User: The target is a LytTR family DNA-binding domain-containing protein from Fructilactobacillus sanfranciscensis, possibly just one domain of it. The binder is an antibody Fv.

Target: MLFLPQIVRFYTENGAVICETDNQHHYRIKERIYFLHNQLPKEMFLQISSAEIVNINKIDYFSLSKAGRYQINLTNGTLTYVSRRFVKTIKEDLS

Starting heavy and light chains: VH: DVQLQESGPGLVKPSQSLSLTCTVTGYSKLRILLFNWIRQFPGNKLEWMGYINTNGIKYYNPSLKSRISITRDTSKNQFFLQLNSVTTEDTATYYCAITQWDEEYWGQGTLVTVSA VL: DIVLTQSPTIMSVSPGEKVTLTCSASSSDDTFFDYWYQQKPGSSPKVWIYSLSNLASGVPARFSGSGSGTSYSLTISSMEAEDAASYFCLQFEGRTATFGGGTKLELK

The two are predicted to dock like this:
């Protein structure tokens, strides 16, 4: 059983949803990203693309790639990208 | 809009600690912000000292790691610099700055002179 | 540790001339973020170019950034009086940042 505070993100890889934790362990999850987004606490989890949800408390900082894409730098050293469609919504949700 | 103001003593004696406060007004309530300290030496060389983020995650310049502390008081919209065991080489203009996404906001800076 | 070298220390340029300021890093990596700052006398530095080539809000289109490996540059296509300032490069590795020594750009 995974405690929500240990979770860094949920993402899709090769058709499976993967849960990544603080110590970079990876667990396969049966639920789809859509379902997780509807069930997870919105004050703790933020959807950043159709395929990825991050734990807000595990964000170190935001940055912009050299190619102009918005990035999230996570506390466990993982770097991930914000989908262009989600940038505006995320800025509004975090304000 | 967003404004930052540094405050603290302008004169510090060698071997003592330098303590500064950055007071922030008008900023967005964006949840993830980096709260930075930067200094500019005589001769205009700039040095990034470190940051604390809104979640309390901290990073310091390795050259200062044993002497520096950065903290926040979220209830007062303030963040703080403490630099221990100062020498005359720590004489500089000290700036606070906030980073969010592609935006940065800087204070006007405050001169701290370390002199006997 | 990364060392950023900017040269020249002072550059004098006539209005309308093309300007290229360079920054050389002792080391570079795909994870480094390359920034430029502009500072006018009496003012704090401002982010001018972030992540190599992205202009900060309000920066005139005559500015551009480029580079690869350990070398990157800030270019002004046509010098204007308001562009006279000191320019600093910075590398941000995600956890730490290092500034270059600066280039003072003067109008001739």
């Amino acid at each position: 059983m995974l405690f929500l505070p240990q979770i860094v993100r949920f993402y899709t890889e090769n058709g499976a949803v993967i849960c990544e934790t603080d110590n970079q362990h990876h667990y396969r999850i049966k639920e789809r990203i859509y379902f997780l987004h509807n069930q997870l606490p919105k004050e703790m989890f933020l959807q950043i693309s159709s395929a990825e949800i991050v734990n807000i408390n595990k964000i170190d900082y935001f940055s912009l790639s050299k190619a102009g894409r918005y990035q999230i730098n996570l506390t466990n050293g993982t770097l991930t990208y914000v989908s262009r469609r989600f940038v505006k919504t995320i800025k509004e949700d975090l304000s | 809009d967003v404004q930052l103001q540094e405050s603290g003593p302008g004169l510090v004696k060698p071997s003592q600690s330098l303590s500064l406060t950055c007071t922030v007004t008008g900023y967005s309530k964006l949840r993830i912000l980096l709260f930075n300290w930067i200094r500019q030496f005589p001769g205009n060389k700039l040095e990034w000292m470190g940051y604390i983020n809104t979640n309390g995650i901290k990073y310091y310049n390795p050259s200062l790691k044993s002497r520096i502390s950065i903290t926040r008081d979220t209830s007062k919209n303030q963040f703080f610099l403490q630099l221990n065991s100062v020498t005359t080489e720590d004489t500089a203009t000290y700036y606070c700055a906030i980073t969010q996404w592609d935006e940065e906001y800087w204070g006007q800076g405050t001169l701290v002179t370390v002199s006997a | 540790d990364i060392v950023l070298t900017q040269s020249p220390t002072i550059m004098s340029v006539s209005p309308g001339e093309k300007v290229t300021l360079t920054c050389s890093a002792s080391s570079s990596d795909d994870t480094f973020f390359d920034y430029w700052y502009q500072q006018k006398p009496g003012s704090s530095p401002k982010v001018w170019i972030y992540s190599l080539s992205n202009l900060a809000s309000g920066v005139p289109a005559r500015f551009s950034g480029s580079g690869s490996g350990t070398s990157y540059s800030l270019t002004i296509s046509s010098m204007e009086a308001e562009d006279a300032a000191s320019y600093f490069c910075l590398q941000f590795e995600g956890r730490t940042a290092t500034f270059g020594g600066g280039t003072k750009l003067e109008l001739k």

Where does it sit?

Model: Mainly on the target's strand and loops from I56 to K66, plus Y70 and the C-terminal stretch around K91 and L94. Numbering is sequential along each chain, not an antibody scheme. All structures and binding effects here are model predictions, not experimental findings.

User: What happens with heavy N55→W and Y59→W, plus light L52→A and F92→L?

Model: Computed binding goes down sharply. Heavy N55, in CDR-H2, had hydrogen-bonded to the backbone of target I56 and I59, and light F92 had rested against target Y61. The other two hardly touched the target. Tryptophan cannot copy asparagine's compact amide, but the variant has no reliable placement, so the cause is uncertain.

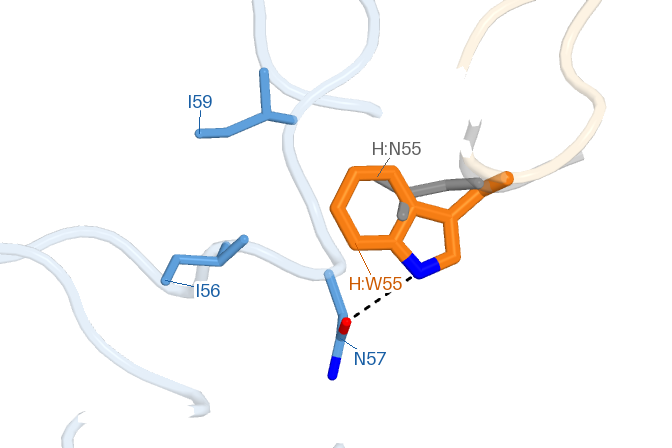
Heavy N55→W near target I56, N57 and I59, with the old side chain gray, the new one orange and the target's residues blue. In every panel, a dashed line is a polar contact in that particular model; the text goes by what most predictions agree on, which may be fewer bonds.

User: And heavy S28→Q, L34→W and N55→F, with light Y50→I?

Model: This is expected to be a much weaker binder, with no dependable pose. Phenylalanine cannot make heavy N55's hydrogen bonds. The swaps also alter heavy L34, which lay against target Y61, and light framework Y50, against target L64. Heavy S28 had no lasting contact.

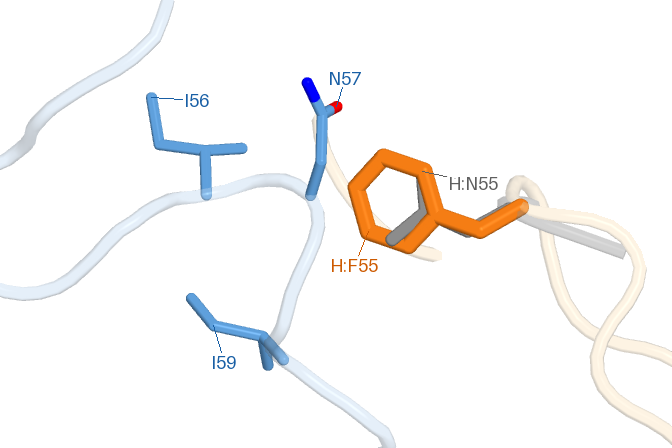
Heavy N55→F, laid onto the earlier pose, near target I56, N57 and I59.

User: What about heavy K29→N and W101→F, with light F33→V and L52→T?

Model: Predicted affinity is about unchanged, so the start remains the running best. In CDR-H3, heavy F101 keeps tryptophan's contacts with target F62, Y70 and K91 and trades I90 for V87, suggesting a smaller ring suffices. Light V33 only grazes the region around target L64 that F33 covered. The other two lose marginal contacts, and light D34 loses its salt bridge to target K66.

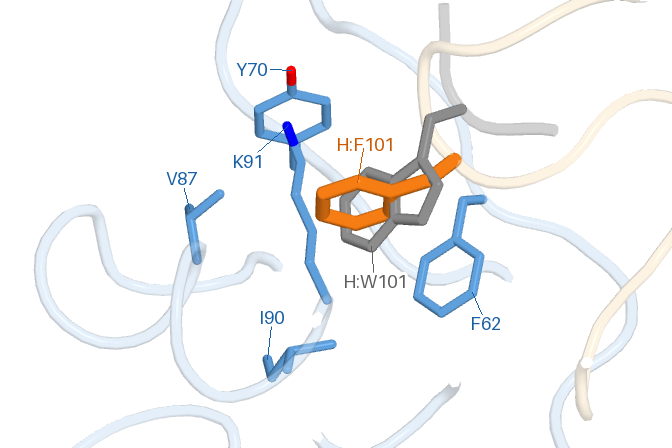
Heavy W101→F among target F62, Y70, V87, I90 and K91.

User: Suppose heavy W101→F comes with heavy Q100→R and D102→E.

Model: That comes out ahead in the prediction and becomes the running best. Heavy Q100 only brushed target F62, whereas R100 hydrogen-bonds to target S95 and the K91 backbone. Heavy F101 still lies against target F62, Y70 and K91. Heavy E102 keeps the hydrogen bond to target Y70 and adds a salt bridge to K91, plausibly through its longer reach. Together these may outweigh light S51's lost bond to the target L64 backbone.

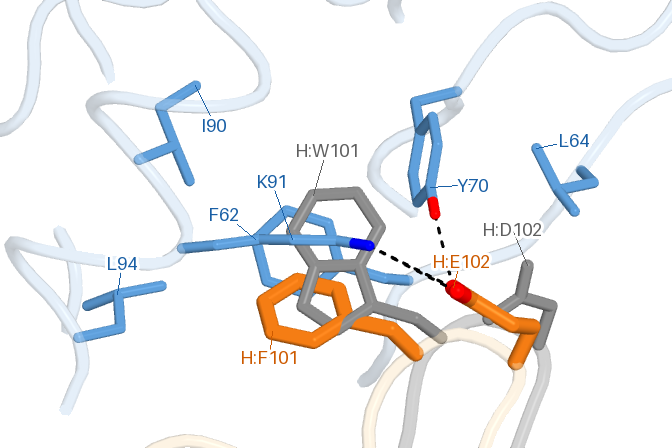
Heavy W101→F and D102→E with target F62, L64, Y70, I90, K91 and L94.

User: From there, heavy E102→T with light D34→Y and G94→Y?

Model: These swaps are expected to hurt badly. Two salt bridges become impossible, heavy E102 to target K91 and light D34 to target K66. A large ring also replaces light G94, whose backbone bonded to target Y61. Without a trustworthy pose, lost charge and crowding are only candidate explanations.

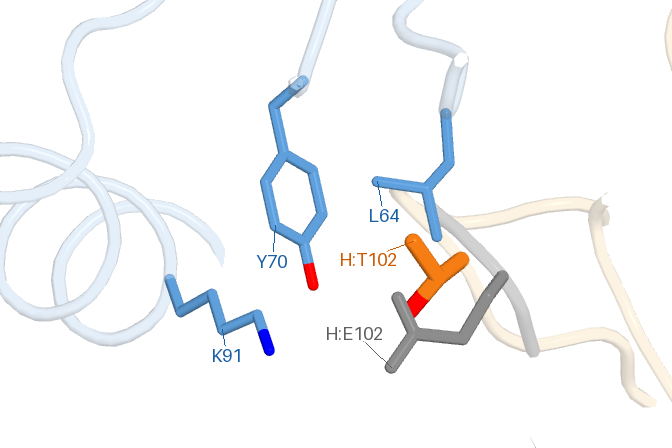
Heavy E102→T near target L64, Y70 and K91.

User: How about heavy K29→N, R31→S and L34→Y, with light R95→D?

Model: Predicted affinity is far lower, and the placement is unresolved. Light R95 had paired with target D60, so aspartate could bring repulsion. Serine lacks heavy R31's reach to the target E43 backbone, and tyrosine may crowd heavy L34's spot beside target Y61. Heavy K29 was peripheral.

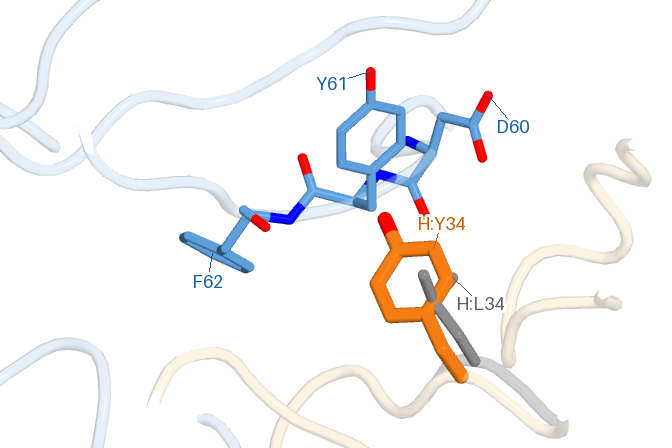
Heavy L34→Y, laid onto the earlier pose, near target D60, Y61 and F62.

User: What do heavy Y59→R and light G94→K do?

Model: Computed binding goes up, and both enter the running best. Heavy Y59 had no consistent contact, while R59 forms a salt bridge with target D60, a likely source of the gain. Light K94 lacks glycine's backbone bond to target Y61 here, and light F33 picks up contact with target F62.

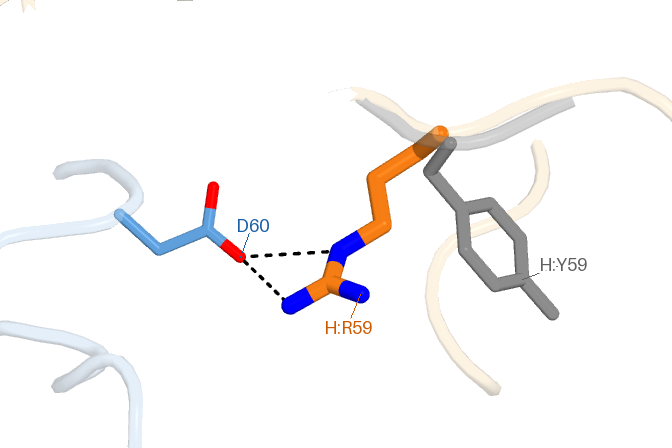
Heavy Y59→R beside target D60.

User: And heavy K29→N and E103→D, with light T31→D and F33→V?

Model: The design is expected to be a stronger binder, and all four carry forward. Light T31, in CDR-L1, had no stable contact. D31 forms a salt bridge with target R69, hydrogen-bonds to Q71 and Y81, and touches L79. Light V33 gives up packing on target F62 and S63, while the heavy swaps make little or no contact. The aspartate is the likeliest contributor, since heavy K29→N and light F33→V appeared earlier in a neutral design.

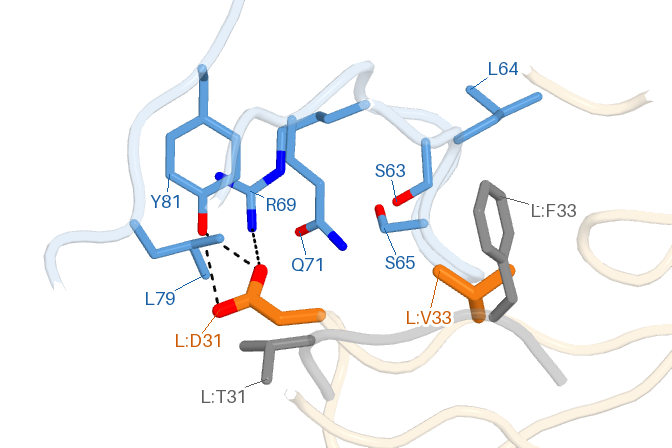
Light T31→D and F33→V with target S63, L64, S65, R69, Q71, L79 and Y81.

User: What follows from heavy R31→S, I32→L and L34→Y?

Model: It comes out far behind in the prediction. Heavy S31 keeps contact with target L94 but loses E43 and I56, and heavy R100 loses its bond to target S95. Yet heavy L32 adds target F62, and heavy Y34 stays on target Y61 while adding a bond to the D60 backbone. These mixed changes do not readily explain so large a drop.

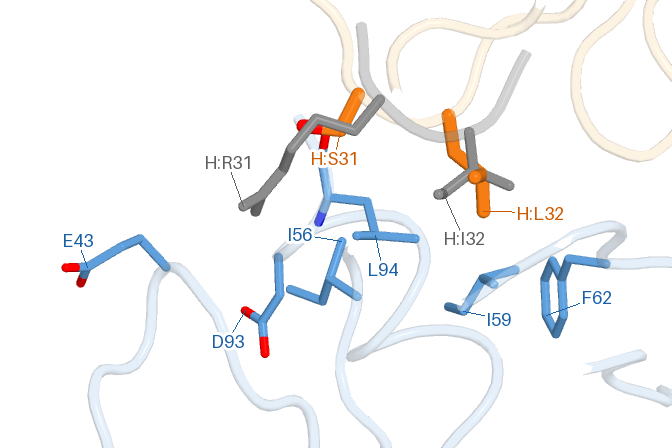
Heavy R31→S and I32→L with target E43, I56, I59, F62, D93 and L94.

User: What about heavy L30→R and R31→E, with light L52→Y and R95→H?

Model: Predicted affinity is higher, making this the running best. Heavy position 30 goes from touching target S95 to hydrogen-bonding with the D93 backbone. Heavy E31 gives up target E43, I56 and L94 and rests on S95. Light Y52 contacts target K66, as leucine did. Light R95 only skimmed target D60 and N73, whereas H95 lies against Y61 and bonds to it through its own backbone. The pose shifts too, bringing heavy I32 onto target I56 and F62, so the benefit may lie in the overall fit.

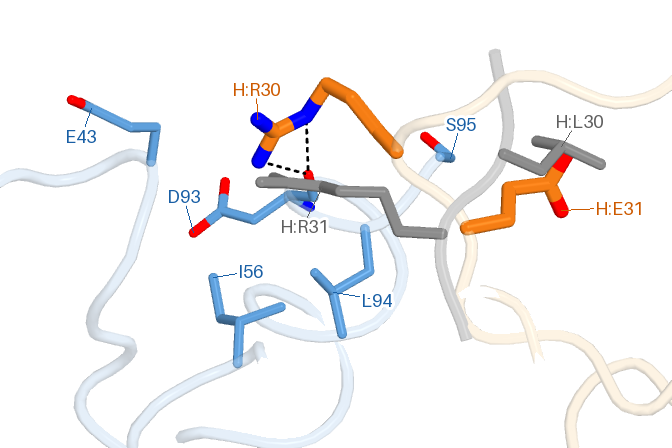
Heavy R31→E and L30→R with target E43, I56, D93, L94 and S95.

User: And heavy N53→S and F101→N, with light Y50→P and F92→L?

Model: Computed binding goes down steeply, and no clear pose emerges. Three aromatic rings disappear: heavy F101 from target F62 and K91, light Y50 from target L64, and light F92 from target Y61. Serine may also be too short for heavy N53's bonds to the backbone of target I59 and D60.

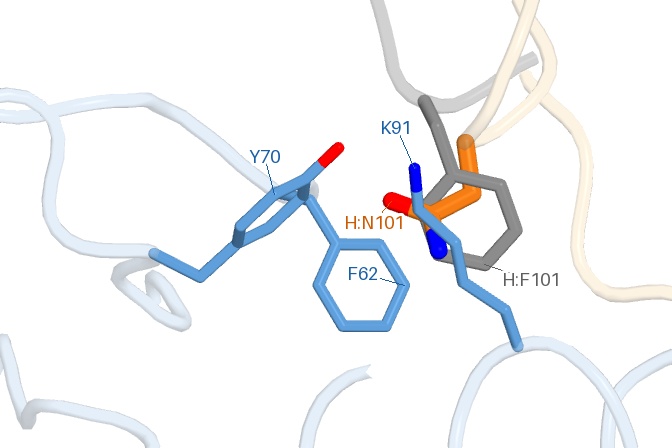
Heavy F101→N, laid onto the earlier pose, near target F62, Y70 and K91.

User: How do heavy I32→L and T99→K fare with light F32→A and F92→A?

Model: They are expected to hurt. The alanines lose light F32's contact with target K66 and light F92's with target Y61, and light H95 also leaves Y61. Heavy L32 loses target I56 but gains a backbone bond to L94. Heavy position 99 stays out of contact. Reduced packing is a plausible cause.

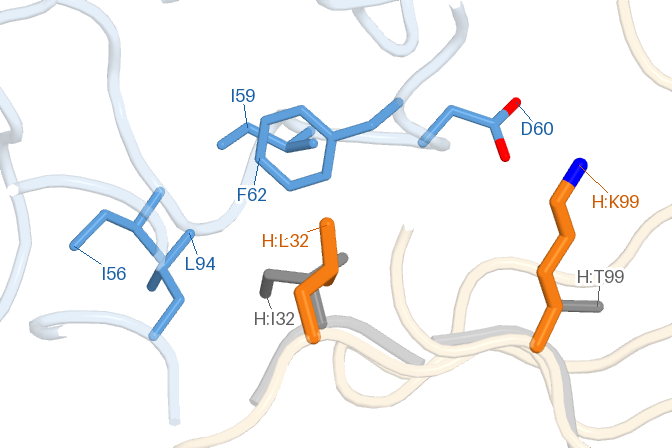
Heavy I32→L and T99→K with target I56, I59, D60, F62 and L94.

User: What of heavy E31→V and N53→S, with light Y50→K and Y52→F?

Model: Predicted affinity is much lower. Heavy V31 and light F52 preserve the contacts with target S95 and K66. However, heavy S53 loses both backbone bonds to target I59 and D60, and light K50 leaves target L64, making those swaps the stronger suspects. Heavy R30 also loses its bond to target D93.

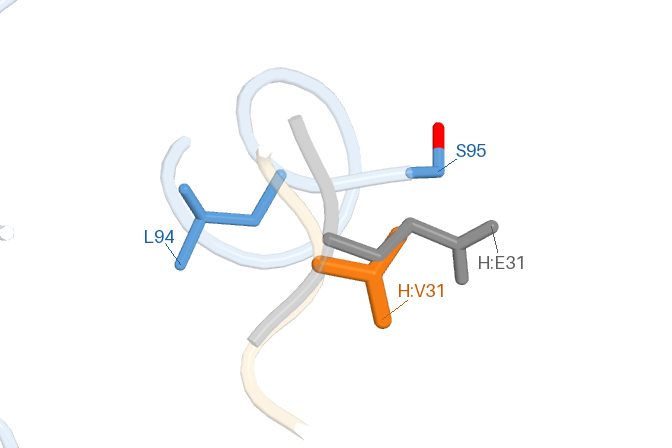
Heavy E31→V beside target L94 and S95.

User: And light F32→E, F92→L, K94→G and H95→N?

Model: This comes out behind in the prediction. Light E32 turns packing against target K66 into a salt bridge, but CDR-L3 largely releases target Y61. Light F92 and H95 had packed against it, and light K94 and H95 had bonded to it through their backbones. The new charge pair apparently cannot compensate.

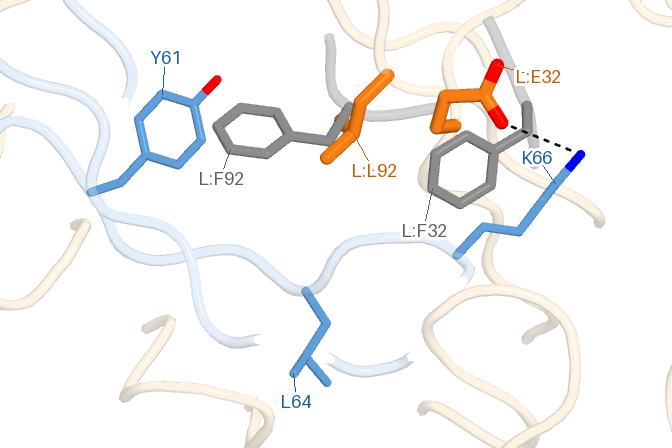
Light F32→E and F92→L with target Y61, L64 and K66.

User: What happens with heavy N53→R and N55→H, plus light D30→Q and F32→Q?

Model: It is expected to be a far weaker binder. Heavy R53 bonds to the target backbone at N57 and I59 instead of I59 and D60. Heavy H55 bonds to target N57 but loses the I56 and I59 backbone. Light Q32 leaves target K66, light position 30 stays out of contact, and light H95 loses target Y61. Larger polar residues seem poor substitutes for the asparagines, though the light swaps may contribute.

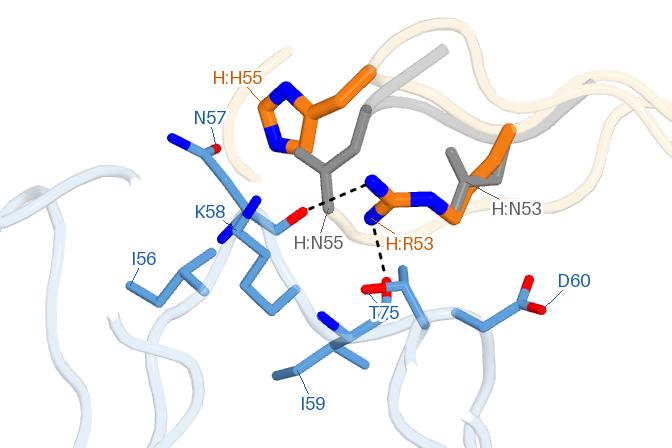
Heavy N53→R and N55→H with target I56, N57, K58, I59, D60 and T75.

User: And heavy N55→I, I57→K and E102→W?

Model: Computed binding goes down a long way. Heavy I55 touches target N57 but cannot make asparagine's hydrogen bonds. Heavy K57 contacts target T75, as isoleucine did. Heavy W102 lies against target L64 and Y70, sacrificing the Y70 hydrogen bond and K91 salt bridge. Nonpolar contact probably fails to replace those polar links.

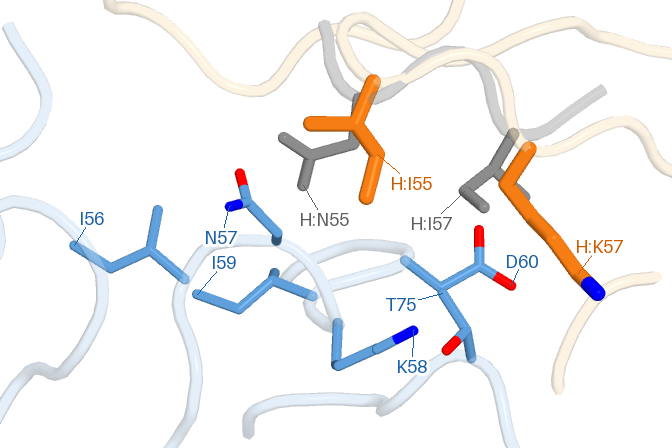
Heavy N55→I and I57→K with target I56, N57, K58, I59, D60 and T75.

User: Which design is best overall?

Model: The one completed by heavy L30→R and R31→E with light L52→Y and R95→H. Its predicted affinity is far higher than the start's, and its modelled interface is confident.

Final chains: VH: DVQLQESGPGLVKPSQSLSLTCTVTGYSNREILLFNWIRQFPGNKLEWMGYINTNGIKRYNPSLKSRISITRDTSKNQFFLQLNSVTTEDTATYYCAITRFEDEYWGQGTLVTVSA VL: DIVLTQSPTIMSVSPGEKVTLTCSASSSDDDFVDYWYQQKPGSSPKVWIYSYSNLASGVPARFSGSGSGTSYSLTISSMEAEDAASYFCLQFEKHTATFGGGTKLELK

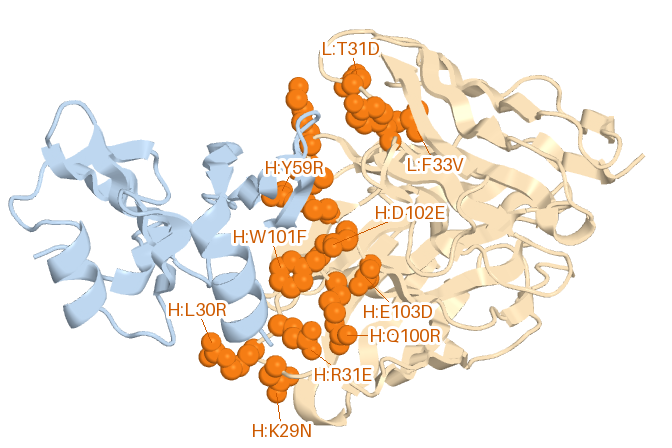
The whole final complex, with the target pale blue, the binder pale orange and side chains that differ from the start as orange spheres.

User: So what does this target want from a binder?

Model: The predictions favor small amides at heavy N53 and N55, bonding to the target backbone at I56, I59 and D60. They favor opposite charges within reach, with heavy R59 facing target D60 and heavy E102 facing target K91 while bonding to Y70.

They also favor nonpolar and aromatic packing: heavy I32 and F101 on target F62, heavy L34 with light F92 and H95 around target Y61, light Y50 on target L64, and light F32 and Y52 along target K66. Light D31 arrived with a predicted gain, but its contacts do not persist in the final pose.

The changes to avoid are replacing either asparagine, putting large rings at heavy 34, removing the acid at heavy 102, and stripping the rings from light 50 or 92. Swaps always came in groups, so these are recurring patterns, not isolated effects.